A phenylalanine on a loop of the target, a DUF427 domain-containing protein from Petrotogaceae, sits among several side chains of the starting 64-residue minibinder. All structures and outcomes here are predictions from computation, untested by experiment.

Target sequence: MKKENVKDYPLPPKVEKVNKEVRIIFNEVEIARSSDAIRILQKNLLPVYYISKKDIKMQYLKKTERHTTCEYKGVADYFNIEVNGKTAENAAFYYPNPKKGFEGIENYISFYPAKMDACYVGNEKVDSKIGLFTGEWATSEVEIPERLKR

Starting binder: NDDELTEEETFAYFVGLLRDFHPELSEEQAKARVRRAVANGLVSLSEPDEYAQGIGPLVKKLMQ

That residue, Phe133, meets binder Leu5, Tyr13, Pro48 and Ala52. The binder's first helix also lies against target Arg147 and Asn44, while a later loop and the third helix reach the stretch from target Arg66 to Glu71. All edits are to the binder, and each is made on the best design so far.

## Design 1: Gly16Asp and Asp49Gln

In terms of binding the target, Gly16Asp with Asp49Gln presumably makes the binder inferior to the starting design. Asp16, in the first helix, turns a glancing contact with target Arg147 into packing and forms a salt bridge with target Arg150. Gln49, in the loop, keeps the backbone hydrogen bond to target Arg66 and adds packing there. These added contacts do not explain the loss.

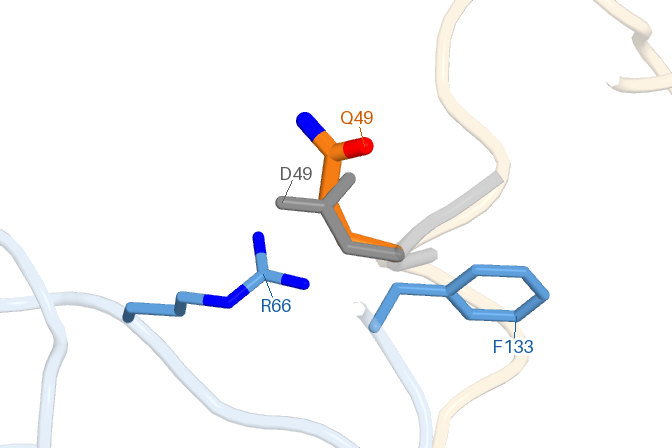
Asp49Gln beside target Arg66 and Phe133, with the old side chain gray, the new one orange and target residues blue. Each close-up shows one of several predicted models, with close polar atoms joined by dashes; the description keeps to bonds found in a majority of the models.

## Design 2: Glu4Thr and Gln53Ala

Glu4Thr with Gln53Ala is expected to weaken the complex. Position 4, in the opening loop, has no lasting target contact either way. Loop residue Gln53 rests against target Thr68, Cys70 and Phe93 and hydrogen-bonds to Tyr95, whereas alanine only grazes this pocket. Lost reach and polarity are the likelier cause, though the edits are not separated.

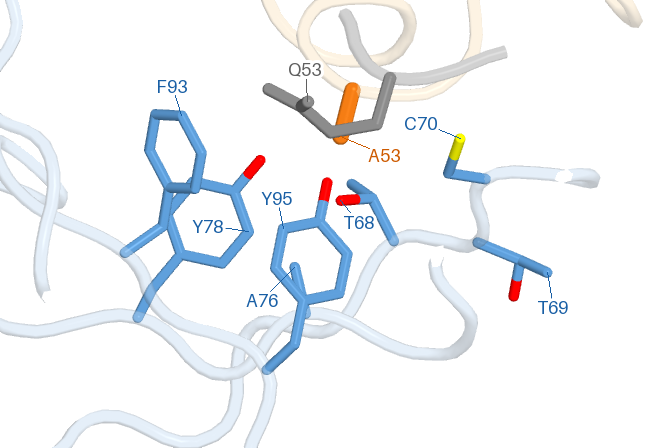
Gln53Ala among target Thr68, Cys70, Phe93 and Tyr95.

## Design 3: Ala52Val

Predicted binding after Ala52Val is weaker. Ala52 lies against target Phe133, but valine meets Thr134 instead. Binder Tyr13 also picks up Thr134, and binder Asp49 loses its backbone hydrogen bond to target Arg66. A branched side chain may be too bulky here, nudging the loop out of place.

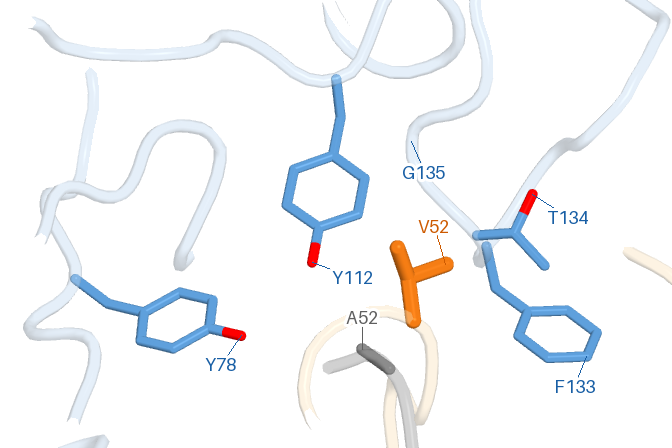
Ala52Val near target Phe133 and Thr134.

## Design 4: Tyr13Trp

Due to Tyr13Trp, the modelled interaction is undermined. From the first helix, tyrosine spans target Phe133, Arg147 and Leu148. Tryptophan retains Phe133 and Leu148 but trades Arg147 for Thr134, suggesting that the larger ring fits this space less well.

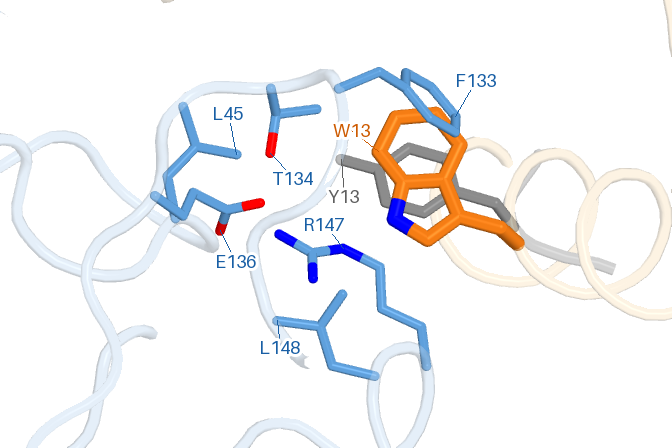
Tyr13Trp with target Phe133, Thr134, Arg147 and Leu148.

## Design 5: Leu5Tyr and Gln29Glu

Leu5Tyr with Gln29Glu presumably makes the binder superior to the best design so far, still the starting one, at binding the target. Tyr5, in the opening loop, keeps leucine's contacts with target Leu132 and Phe133 and extends to Arg150. Aromatic rings sit well against arginine, a plausible source of the gain. Position 29, in the second helix, makes no steady contact before or after, though its new charge could contribute. Both edits are carried forward.

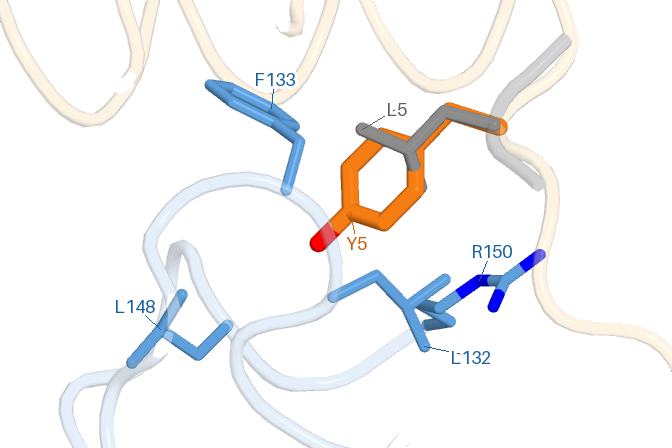
Leu5Tyr against target Leu132, Phe133 and Arg150.

## Design 6: Glu50Met and Ile55Met

Glu50Met with Ile55Met is expected to weaken the complex greatly. Loop residue Glu50 only brushes target Arg66 and Thr68, whereas Met50 settles on Phe133. Position 55, in the third helix, stays on target Leu45.

The binder shifts as a whole. Its Asp49 exchanges the backbone hydrogen bond to target Arg66 for a salt bridge, and its Tyr51 gains backbone hydrogen bonds with target Tyr112 and Phe133. Binder Gln53, however, leaves target Thr68 and Phe93, and the new bonds apparently cannot make up for the displacement.

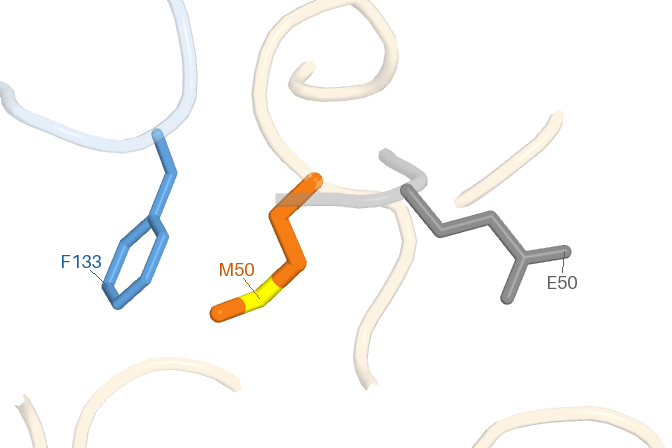
Glu50Met beside target Phe133, with the old binder laid onto the new pose.

## Design 7: Glu9Asp and Gln53Lys

Binding after Glu9Asp and Gln53Lys is computed to be weaker. Position 9, in the first helix, keeps its salt bridge to target Arg150. Lys53 preserves the pocket packing and a hydrogen bond to target Tyr112 that glutamine also makes at this stage, but loses the bond to Tyr95. A neutral amide may suit this partly aromatic pocket better than a charge, although the shorter Asp9 could share the blame.

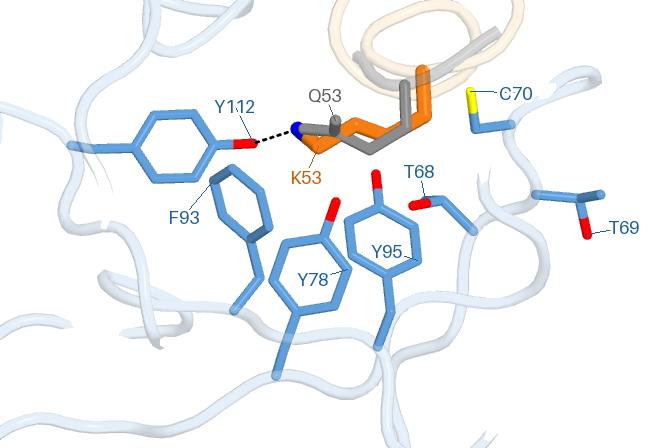
Gln53Lys among target Thr68, Cys70, Phe93, Tyr95 and Tyr112.

## Design 8: Leu17Ile and Phe21Asn

Due to Leu17Ile and Phe21Asn, the predicted interaction is severely undermined. In the first helix, Leu17 had rested on target Arg147 and Phe21 on target Asn44. The variant cannot be placed reliably on the target, so its contacts are unknown. Branching near the helix backbone and losing an aromatic face could each disturb this patch.

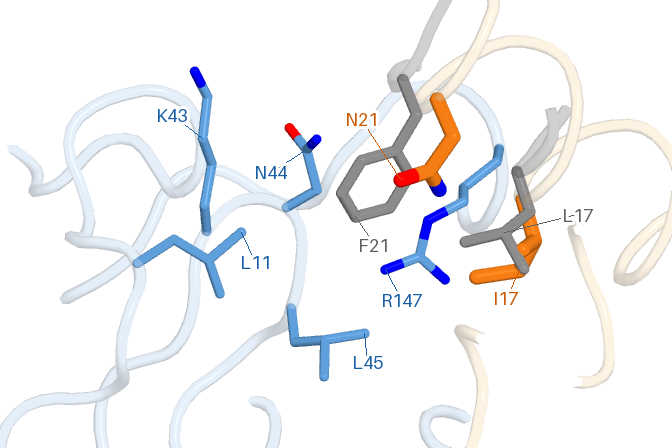
Leu17Ile and Phe21Asn with target Lys43, Asn44 and Arg147.

## Design 9: Gly56Gln

For binding the target, Gly56Gln presumably makes the binder superior to the best design so far. In the third helix, glutamine keeps glycine's backbone hydrogen bond to target Glu71 and adds packing on Glu71 and Tyr72. Binder Asp20 also gains a backbone hydrogen bond to target Asn44, and binder Phe21 reaches target Lys43. The side chain probably fills unused space and may steady the helix. The edit is kept.

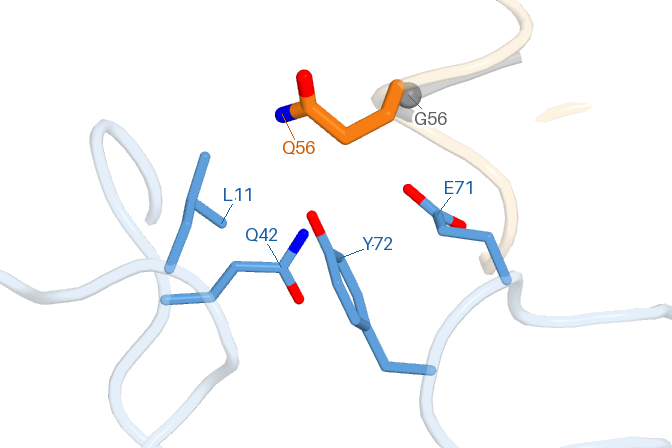
Gly56Gln beside target Glu71 and Tyr72.

## Design 10: Tyr5Phe and Tyr13Ser

Tyr5Phe with Tyr13Ser is expected to loosen the complex. Phe5 holds target Leu132 and Phe133 but, lacking the hydroxyl, no longer reaches Arg150. Ser13 gives up tyrosine's packing on target Phe133, Arg147 and Leu148 and merely skims Leu132 and Phe133. Either loss could matter.

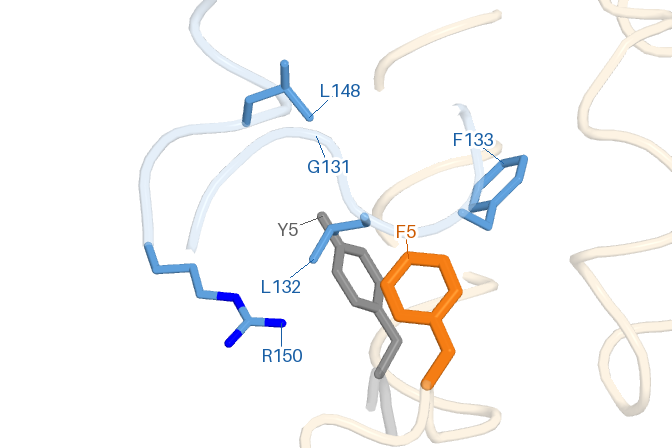
Tyr5Phe near target Leu132, Phe133 and Arg150.

## Design 11: Asp49Asn and Gln56Gly

Predicted binding after Asp49Asn and Gln56Gly is much weaker. Asn49 loses the backbone hydrogen bond to target Arg66, and Gly56 loses both the bond to target Glu71 and the packing on Glu71 and Tyr72. Binder Tyr5 leaves target Arg150 to hydrogen-bond with the backbone of Leu132 and Phe133, while binder Phe21 leaves target Lys43. Undoing design 9 probably accounts for part of the drop.

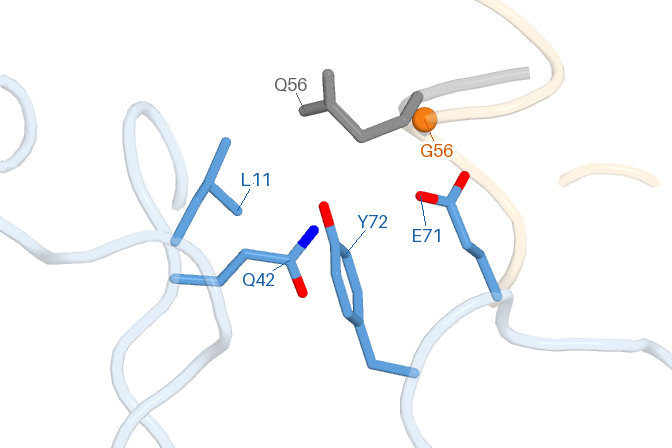
Gln56Gly beside target Glu71 and Tyr72.

## Design 12: Gln53Met and Gly54Asn

Due to Gln53Met and Gly54Asn, the computed interaction suffers. Met53 retains only target Phe93 and cannot replace the amide's hydrogen bonds. Asn54 bonds to the backbone of target Thr69, which glycine scarcely touched.

Binder Ala52 gains target Tyr112 and binder Lys60 forms a salt bridge with target Glu71. However, binder Gln56 loses its backbone bond to Glu71, Pro57 slips off that residue, and Phe21 leaves target Lys43. The loop edits seem to unsettle the neighboring helix.

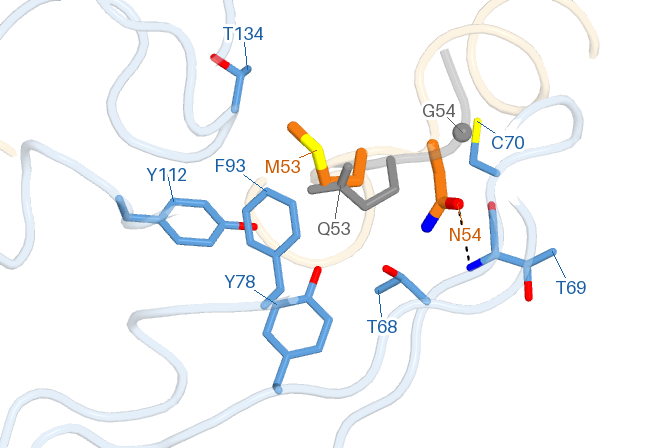
Gln53Met and Gly54Asn near target Thr68, Thr69, Cys70 and Phe93.

## Design 13: Leu17Asp and Ile55Ala

As a partner for the target, the binder with Leu17Asp and Ile55Ala is presumably far inferior to the best design so far. No dependable bound position emerges. The edits remove the hydrophobic side chains that lay on target Arg147 and Leu45, respectively. Aspartate could in principle pair with the arginine, but it lacks leucine's nonpolar surface.

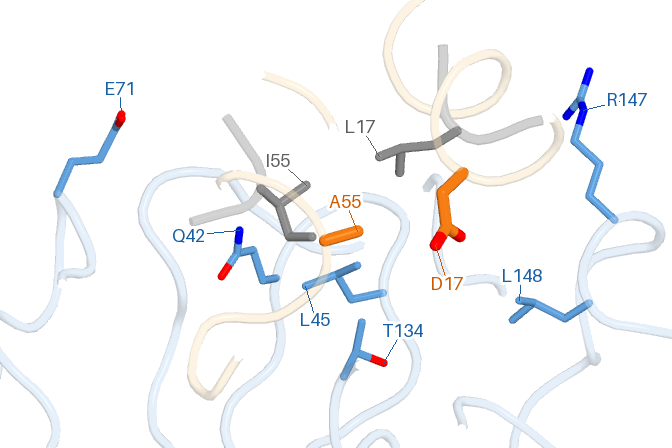
Ile55Ala and Leu17Asp with target Leu45 and Arg147.

## Design 14: Leu17Asp and Ala52Leu

Leu17Asp with Ala52Leu is expected to weaken the complex sharply. Again the binder's placement is uncertain. Besides losing leucine on target Arg147, it carries extra bulk where alanine met target Phe133. Every design that replaces Leu17 fares this badly, which points to that residue, although it is never changed alone.

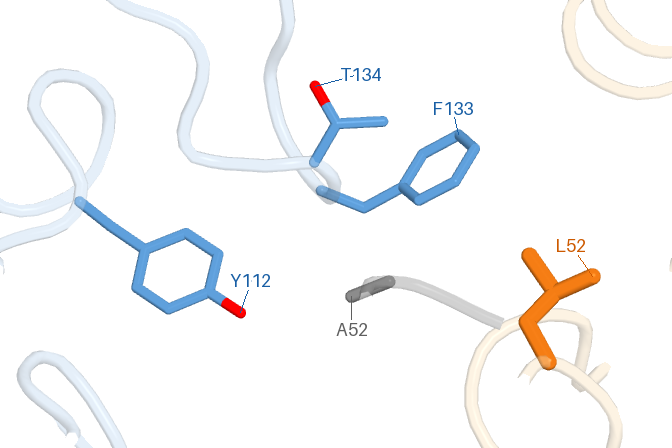
Ala52Leu near target Tyr112, Phe133 and Thr134, with the variant laid onto the earlier design's pose.

## Design 15: Asp49Asn and Gly54Gln

Modelled binding after Asp49Asn and Gly54Gln is about the same. Here Asn49 keeps the backbone hydrogen bond to target Arg66, so the charge at position 49 appears dispensable. Gln54 takes over target Thr68, while binder Gln53 leaves Thr68 and Cys70 and bonds to the backbone of target Thr134. Binder Phe21 loses target Lys43. Gains and losses seem to cancel, and neither edit is kept.

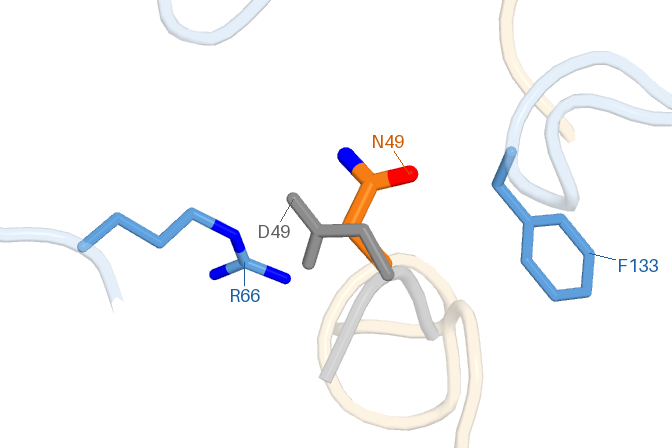
Asp49Asn beside target Arg66 and Phe133.

## Design 16: Asp3Leu and Pro48Ile

Due to Asp3Leu and Pro48Ile, the predicted interaction is reinforced. In the opening loop, Asp3 hardly meets target Ala114 and Leu132, whereas Leu3 packs against Ala114. Loop residue Ile48 stays on target Phe133, as proline did. Added nonpolar surface plausibly helps, but neither edit can be credited alone. Both are kept.

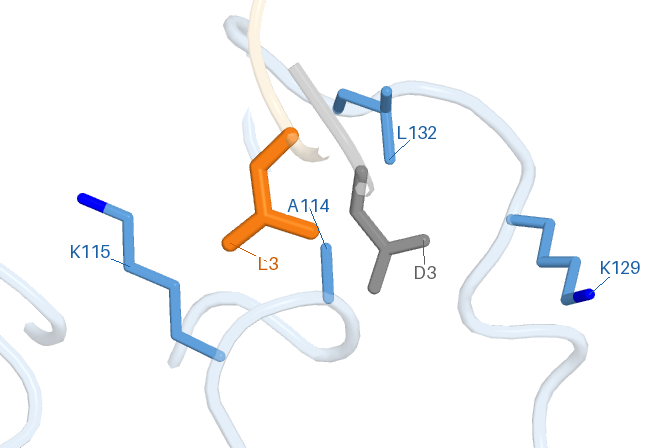
Asp3Leu near target Ala114 and Leu132.

## The final design and the target's preferences

Design 16 is the best overall, carrying Asp3Leu, Leu5Tyr, Gln29Glu, Pro48Ile and Gly56Gln. It is predicted to bind far better than the start, with a confidently modelled interface.

Final binder: NDLEYTEEETFAYFVGLLRDFHPELSEEEAKARVRRAVANGLVSLSEIDEYAQGIQPLVKKLMQ

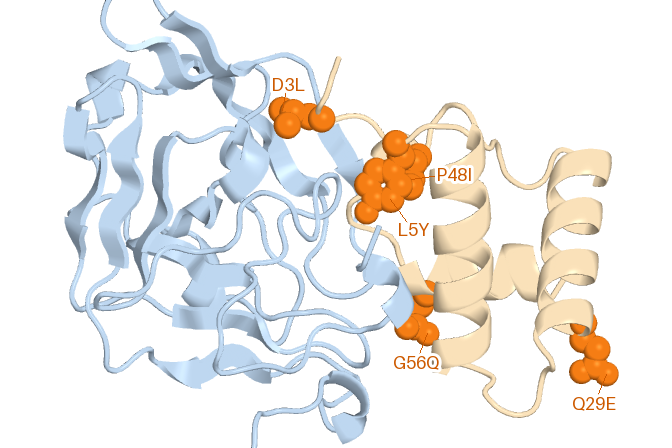
The final complex, with the target pale blue, the binder pale orange and side chains that differ from the start as orange spheres.

The predictions favor surrounding target Phe133 with binder Tyr5, Tyr13, Ile48 and a small Ala52, with Leu3 nearby on target Ala114. Along the first helix, they favor nonpolar Leu17 on target Arg147 and aromatic Phe21 on target Lys43 and Asn44. Acidic binder residues Glu9 and Asp20 pair with target Arg150 and Arg147, respectively.

Further along, the favored binder has a backbone hydrogen bond from position 49 to target Arg66 and a neutral amide, Gln53, in the pocket of target Thr68, Cys70, Phe93 and Tyr95. Its hydrophobic Ile55 covers target Leu45, its Gln56 lies against target Leu11, Glu71 and Tyr72, and its Pro57 rests on Glu71.

The predictions argue against extra bulk at binder position 52, a much larger or smaller residue at 13, replacing Leu17 or Gln53, and new contacts that come at the cost of displacing existing ones.